# Reshaping a minibinder against a DinB-like protein

The target was a DinB-like domain-containing protein from Acidobacteriota.

Target sequence: MADLHATIVSSLSERYQMLADTIHELAAPLSDDQFWRRPFPFGNSFGHLLLHLAGNLNYYIGAQIAGTGYVRDRDREFTEKDRPSKADVLKRFDDAIALVRQTITQQAADDWAKPYSAAREEDAANRFNVVLRCCTHLHHHVGQMMYLANGVKILQP

Starting binder: NEQAQRALDMLQPDAAMLQSDLDSGALKSPREIMYAELKLSGARYFIRMIKREYFGEESEDDN

Folding the sequences together gives this model.
Amino acid sequence: MADLHATIVSSLSERYQMLADTIHELAAPLSDDQFWRRPFPFGNSFGHLLLHLAGNLNYYIGAQIAGTGYVRDRDREFTEKDRPSKADVLKRFDDAIALVRQTITQQAADDWAKPYSAAREEDAANRFNVVLRCCTHLHHHVGQMMYLANGVKILQP
Amino acid sequence: NEQAQRALDMLQPDAAMLQSDLDSGALKSPREIMYAELKLSGARYFIRMIKREYFGEESEDDN
């Protein structure tokens, strides 16, 4: 039977991967045009949210835990106009997910309680808190992405 | 507001059905449960935003 630390690591890693798999399922039928379309007059496209998720994970976990040196341009995540291909953005996201899962696997039991502080996460007291928050943040946006993927039917019958 | 009302007419029954499925134990696998939870979260977000943006309802729940 796995100990508590191994259970925490496997559970977090599996949840991140399940959410990433869901994103791929949602993205698969989208053309590049649909990927960048904003079906509501408020909010984002599927593509902008995916850039945002990659930037979020690369910063809060990649730079701030794994020490990758990633420099985040958060505003660009929501304002990107060059429209890189769906395949390119999915690759960036997959690389971020792989980095997160590797970082989680590399944590020793004592690492989870280590102090943590970062921009806009001043109340994330420790590594476990921020890794959990990034997972719930990913969950939140996947829910939005479900309706963005179908948003053309809702708003453009 | 016609388009906004059509979106609400689709989203609100979705949210109600998803909540009922989660509450009743009808969903059997962890994947089904996770998918329903994700979809419910998305539906509630867009319902709140549509009501705020098109129907003048103020909410302090936005993050």
């Amino acid at each position: 039977m796995a100990d508590l630390h191994a259970t925490i690591v496997s559970s977090l890693s599996e949840r991140y991967q399940m959410l990433a798999d869901t994103i791929h399922e949602l993205a698969a039928p989208l053309s590049d045009d649909q990927f960048w379309r904003r079906p509501f007059p408020f909010g984002n496209s599927f593509g902008h949210l995916l850039l945002h998720l990659a930037g979020n994970l690369n910063y809060y976990i990649g730079a701030q835990i794994a020490g990758t040196g990633y420099v985040r341009d958060r505003d660009r995540e929501f304002t990107e106009k060059d429209r890189p291909s769906k395949a390119d953005v999915l690759k960036r996201f997959d690389d971020a997910i792989a980095l997160v899962r590797q970082t989680i696997t590399q944590q020793a039991a004592d690492d989870w309680a280590k102090p943590y502080s970062a921009a806009r996460e001043e109340d994330a007291a420790n590594r476990f808190n921020v890794v959990l928050r990034c997972c719930t943040h990913l969950h939140h946006h996947v829910g939005q992405m479900m309706y963005l993927a179908n948003g053309v039917k809702i708003l453009q019958p | 507001n016609e388009q906004a009302q059509r979106a609400l007419d689709m989203l609100q029954p979705d949210a109600a059905m998803l909540q009922s499925d989660l509450d009743s134990g009808a969903l059997k696998s962890p994947r089904e449960i996770m998918y329903a939870e994700l979809k419910l979260s998305g539906a509630r977000y867009f319902i709140r935003m549509i009501k705020r943006e098109y129907f003048g309802e103020e909410s302090e729940d936005d993050n």

Every structure and binding outcome here was computed rather than measured.

## Helix 2 and the target's aromatic patch

The first mutant was Q3D+I50M. Binder Gln3 had hydrogen-bonded to the backbone of target Leu155, and Ile50 had rested on target Phe42. The mutant was predicted to bind about as strongly as before. Asp3 made no lasting contact, while Met50 reached both target Phe40 and Phe42, so the effects were perhaps small or offsetting. The starting design remained the reference, the best so far and the one to build on.

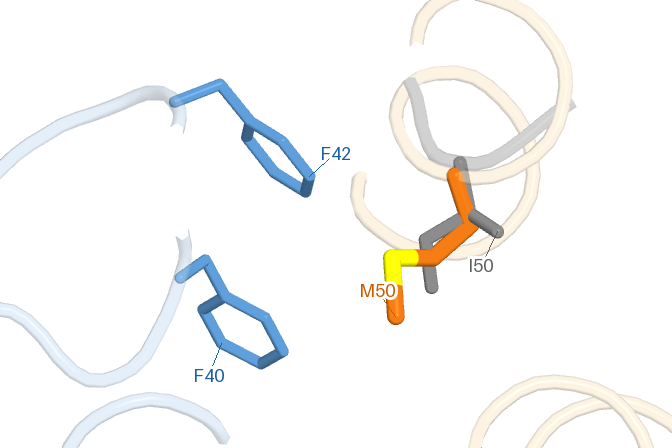
I50M beside target Phe40 and Phe42, with the old side chain gray, the new one orange and target residues blue. These views use one predicted model apiece and draw its polar contacts as dashes; some don't hold up in repeat predictions, and the text doesn't count them.

In K39R+F46V, binder Lys39 had lain against target Met146 and Tyr147, and Phe46 among target Phe40, Phe42, Gln144, Tyr147 and Leu148. The modelled complex showed impaired binding. No reliable pose emerged, leaving lost aromatic packing and a bulkier arginine as possible causes.

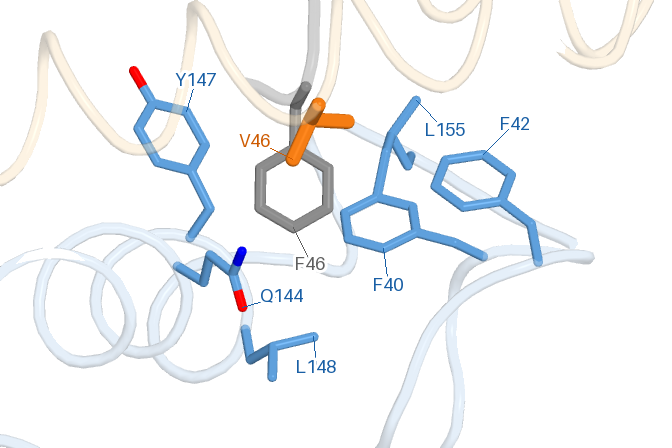
F46V with target Phe40, Phe42, Gln144 and Tyr147.

## The early turns of helix 2

R31N+Y35I replaced binder Arg31, which had hydrogen-bonded to target Thr22 and formed a salt bridge with Glu25, and binder Tyr35, which had touched target Met146. The pair was predicted to lower affinity. The binder's placement was uncertain, but a short, neutral asparagine would hardly have kept that salt bridge.

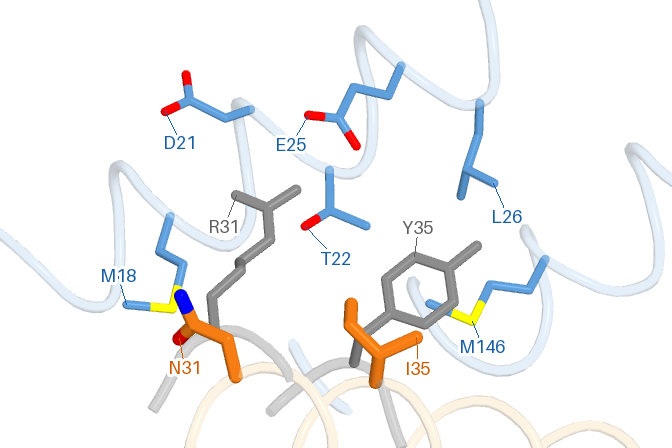
R31N and Y35I near target Thr22, Glu25 and Met146.

Y35L+L38Y changed that same tyrosine on target Met146, along with binder Leu38, which had nestled among target Leu19, His139, Val142 and Met146. This binder was predicted to bind more weakly. It found no convincing orientation, possibly because a ring at position 38 needed too much room.

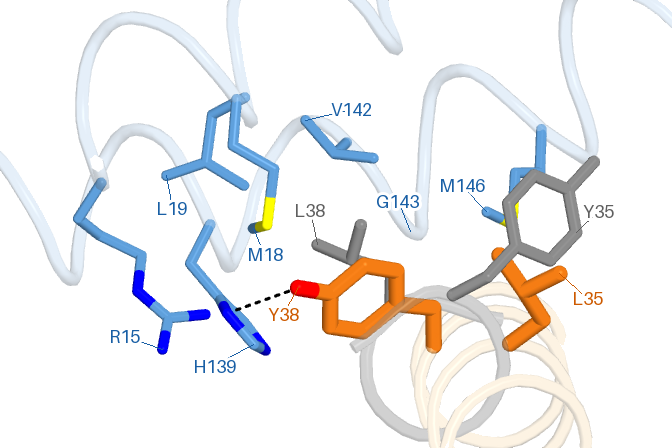
Y35L and L38Y near target Leu19, His139, Val142 and Met146.

Q3M+A43R+I50V altered binder Gln3, Ala43 and Ile50, which had contacted target Leu155, Tyr147 and Phe42, respectively. Computed binding was impaired. Without a dependable structure, crowding of target Tyr147 by the new arginine was only a guess.

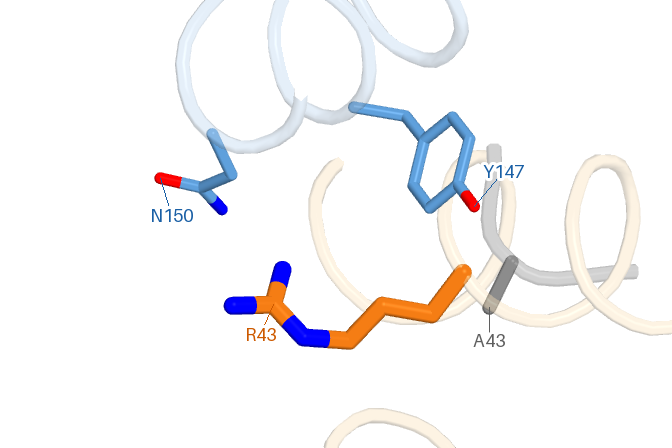
A43R beside target Tyr147 and Asn150.

D14E+L38A lengthened binder Asp14, hydrogen-bonded from helix 1 to target Tyr147, and trimmed Leu38 in its site beside target His139 and Met146. Predicted affinity was greatly enhanced, and this mutant became the reference. Glu14 kept the hydrogen bond and also leaned on the tyrosine. Ala38 gave up target Leu19 and Val142 but still touched His139 and Met146, and its backbone now hydrogen-bonded to that histidine. Binder Met34 gained target Leu19 and His139, and binder Arg31 gained target Met18. The smaller side chain probably let helix 2 settle closer, although neither mutation was tested alone.

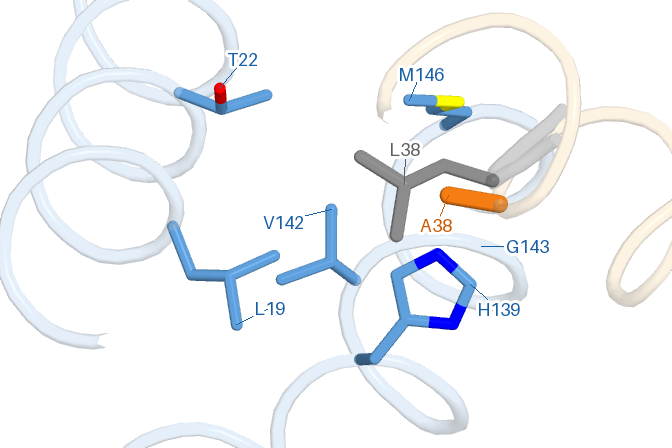
L38A among target Leu19, His139, Val142 and Met146.

A38I+Y45E changed that alanine against target His139 and Met146, together with binder Tyr45, which had rested on target Gln144. The mutant was expected to bind far more weakly, and it could not be placed reliably. Branched isoleucine may have pushed the helix away, while glutamate removed an aromatic surface.

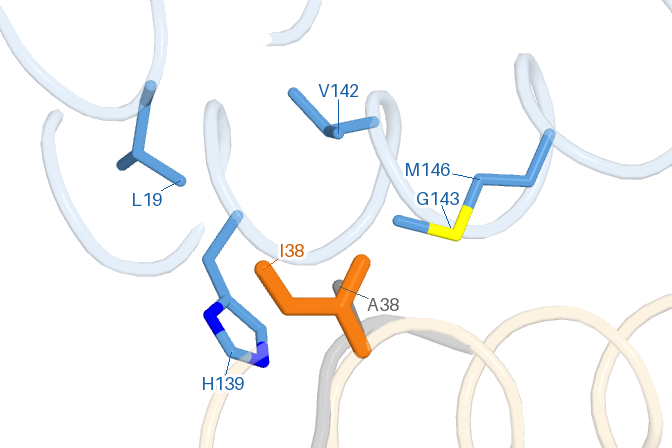
A38I with target His139, Val142, Gly143 and Met146.

In M34L+F46E, binder Met34 had touched target Met18, Leu19 and His139, and Phe46 had occupied the aromatic patch. The modelled complex showed severely impaired binding. Leu34 kept the methionine's partners and added target Arg15, but Glu46 retained only target Phe40 and Tyr147, and binder Ala38 lost its packing against the histidine. A charge in hydrophobic surroundings was a plausible cost, though leucine may have contributed.

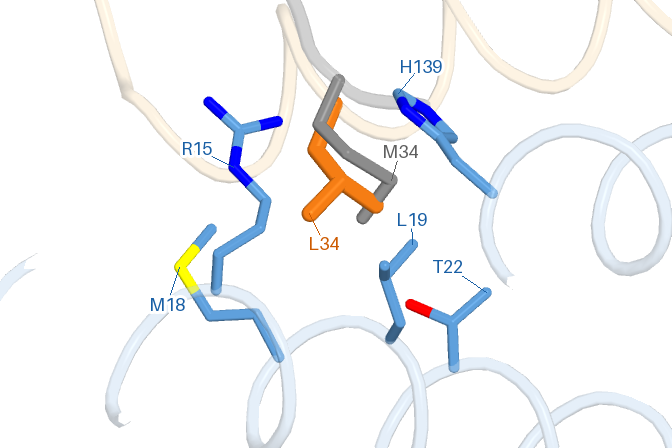
M34L beside target Arg15, Met18, Leu19 and His139.

## Both ends of helix 2

F46N+Y54K took binder Phe46 out of the same patch, and Tyr54 off target Pro41 and Phe42. The pair was predicted to enhance affinity and was carried forward in the reference. Asn46 touched target Phe42 and Tyr147, while Lys54 had no steady partner. The binder shifted: its Glu53 left target Phe42, its Tyr45 met that ring, and its Asp62 hydrogen-bonded to target His52. This repositioning may have outweighed the lost packing; evidently position 46 did not require a ring.

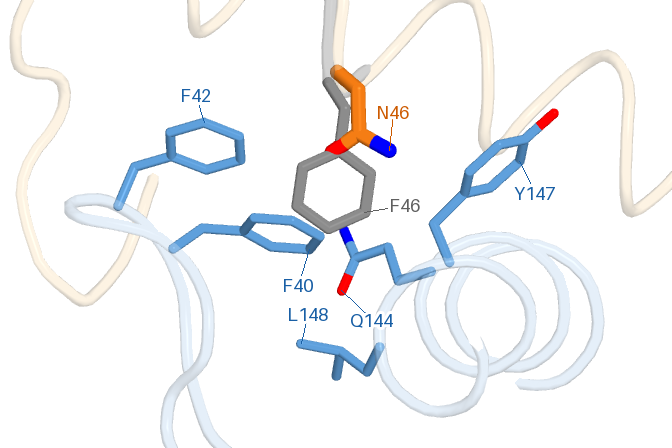
F46N among target Phe40, Phe42 and Tyr147.

In L18I+R31Q+K39H, binder Leu18 had grazed target Tyr147, Arg31 had held target Met18, Thr22 and Glu25, and Lys39 had lain on target Met146 and Tyr147. The mutant was predicted to bind more weakly. Ile18 made no lasting contact, His39 kept its packing and added a hydrogen bond to target Tyr147, and Gln31 retained only target Met18. Losing the arginine's salt bridge and hydrogen bond seemed the likeliest cost.

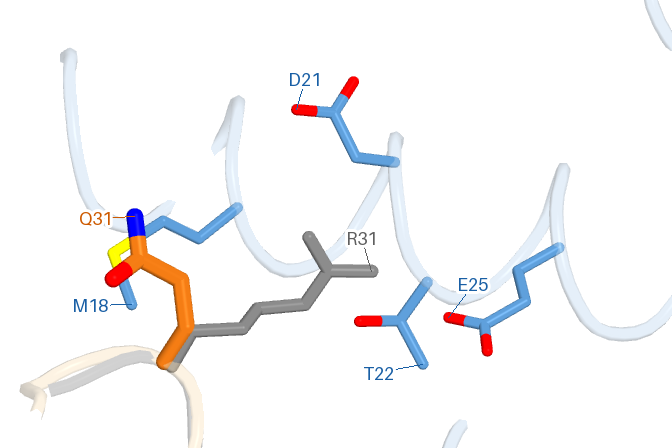
R31Q near target Met18, Thr22 and Glu25.

P30A+E37S+M49Y changed binder Pro30, which had brushed target Met18; Glu37, lightly touching target Arg15 and His139; and Met49, resting on target Phe42. Computed binding was greatly impaired. Ala30 stayed peripheral, Tyr49 kept its partner, and binder Ser37 and Ser41 hydrogen-bonded to target His139 and His140, respectively. However, binder Arg31 lost target Met18 and Thr22, and Tyr45 left target Phe42. The helix may have sat less well, but these contacts hardly explained so large a drop.

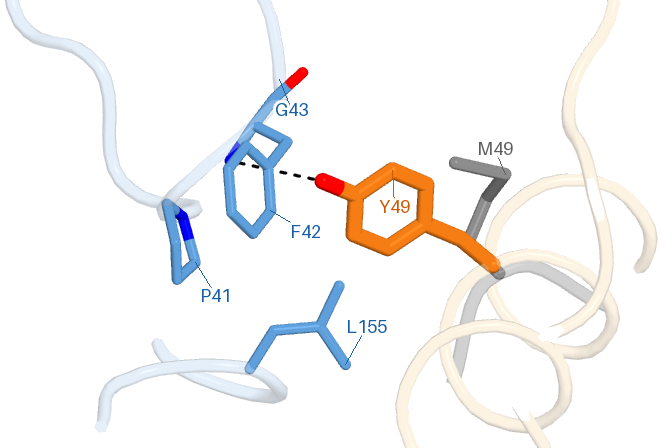
M49Y beside target Pro41, Phe42 and Gly43.

## The helical face and the C-terminal tail

In A38Y+M49V+E57H, binder Ala38 had sat against target His139 and Met146, Met49 against target Phe42, and Glu57 just within reach of target Gly43. Predicted affinity fell sharply. No trustworthy pose was found, and excess bulk at position 38 was again a suspect.

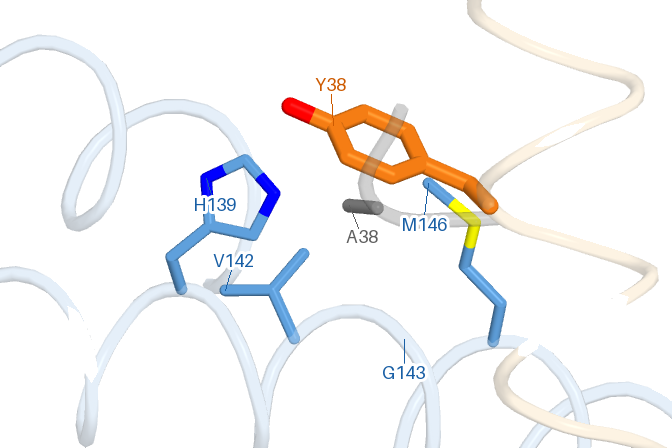
A38Y with target His139, Val142, Gly143 and Met146.

A43E+N63E replaced binder Ala43, on target Tyr147, and the terminal Asn63, which had touched target Tyr60 and hydrogen-bonded with Arg72, Arg120 and Glu121. This binder was expected to bind far more weakly. Its position was unresolved, but Glu43 might have crowded target Tyr147, or Glu63 repelled target Glu121.

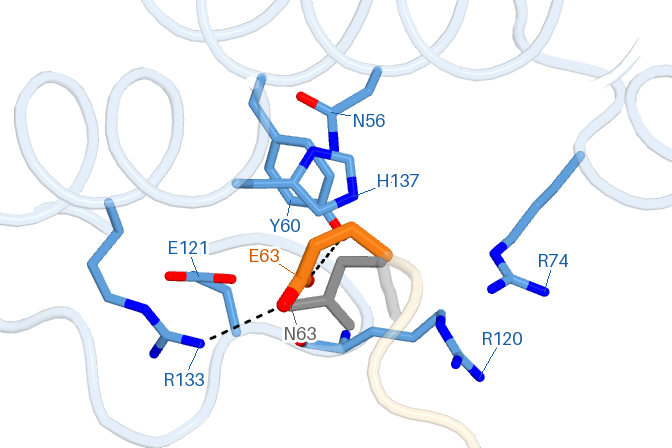
N63E near target Tyr60, Arg120 and Glu121.

In L11F+P13A+E58D, binder Leu11 had touched target Tyr147, Pro13 had lacked a steady partner, and Glu58 had leaned on target Phe78. The modelled complex showed improved binding, and this mutant became the reference. Phe11 spanned target Phe40 and Tyr147, while Ala13 and Asp58 made no lasting contacts. Binder Ser41 and Tyr45 engaged target His140, and Met34 gained a backbone hydrogen bond to target His139, although Arg31 lost its bond to target Thr22. Broader aromatic packing may have helped, as may removing a proline from helix 1.

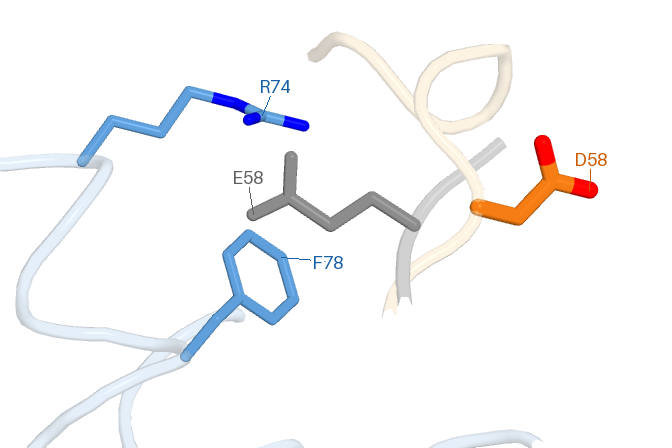
E58D near target Arg74 and Phe78.

A38Q+G42Y+D62E enlarged binder Ala38, beside target His139 and Met146; Gly42, which had skimmed target Gly143, Gln144 and Tyr147; and Asp62, linked to target Arg74 by a backbone hydrogen bond. The combination was predicted to lower affinity greatly. No clear binding mode emerged; the larger residues at 38 and 42 probably kept the helices apart.

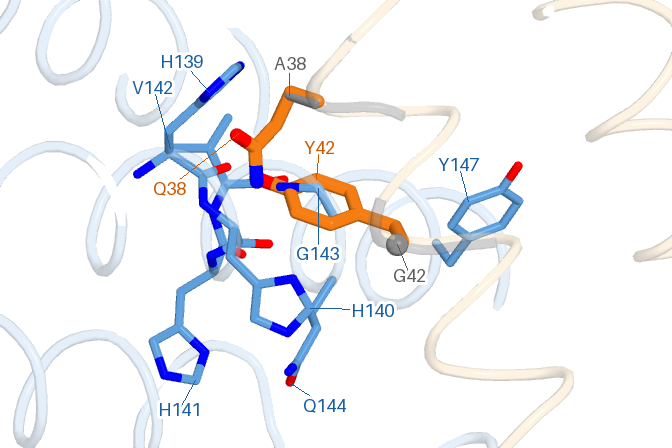
G42Y and A38Q overlaid on the reference pose, near target His139, Gly143 and Tyr147.

In A43R+I50R+D61K, binder Ala43 and Ile50 had rested on target Tyr147 and Phe42, and Asp61 had grazed target Arg74. The mutant was predicted to bind far more weakly and had no reliable placement. Long, charged side chains may have disrupted both packing sites, and lysine may have repelled the target arginine.

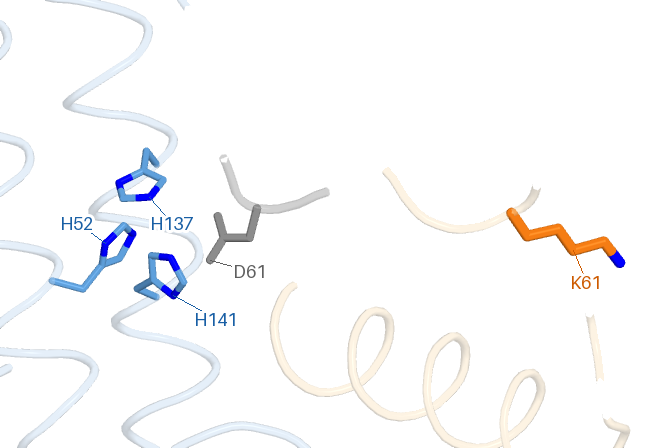
D61K overlaid on the reference pose, near target His52, His137 and His141.

## The whole interface

The best design was the L11F+P13A+E58D mutant, which also carried D14E+L38A and F46N+Y54K. It was predicted to bind far better than the start, with a confidently modelled interface.

Final binder: NEQAQRALDMFQAEAAMLQSDLDSGALKSPREIMYAEAKLSGARYNIRMIKREKFGEDSEDDN

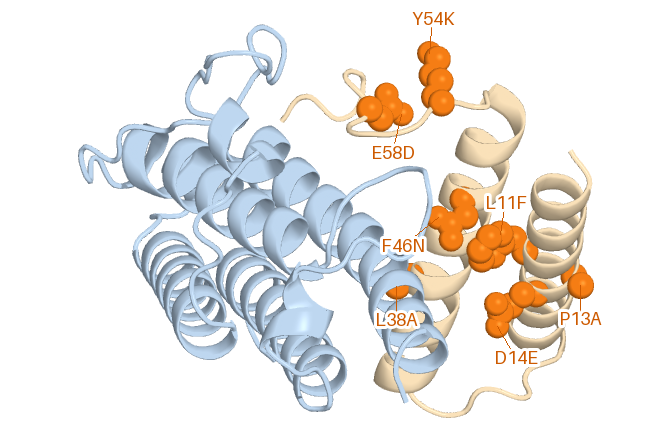
The final complex, with the target pale blue, the binder pale orange and side chains differing from the start as orange spheres.

Because mutations always came in groups, preferences at single positions remained inferences. The predictions favored a closely seated helix 2, with small residues at binder positions 38, 42 and 43 facing the target helix from His139 to Tyr147. Around them, they favored binder Met34 on target Met18 and Leu19, Tyr35 and Lys39 on target Met146, and Arg31 paired with target Glu25. The aromatic patch was best covered by binder Phe11 and Glu14 at target Tyr147, and by Tyr45, neutral Asn46 and hydrophobic residues at 49 and 50 around target Phe42. Binder Ser41, Asp62 and Asn63 supplied hydrogen bonds. The predictions argued against bulk at 38 or 42, charge at 43, glutamate at 45, 46 or 63, and losing the arginine at 31.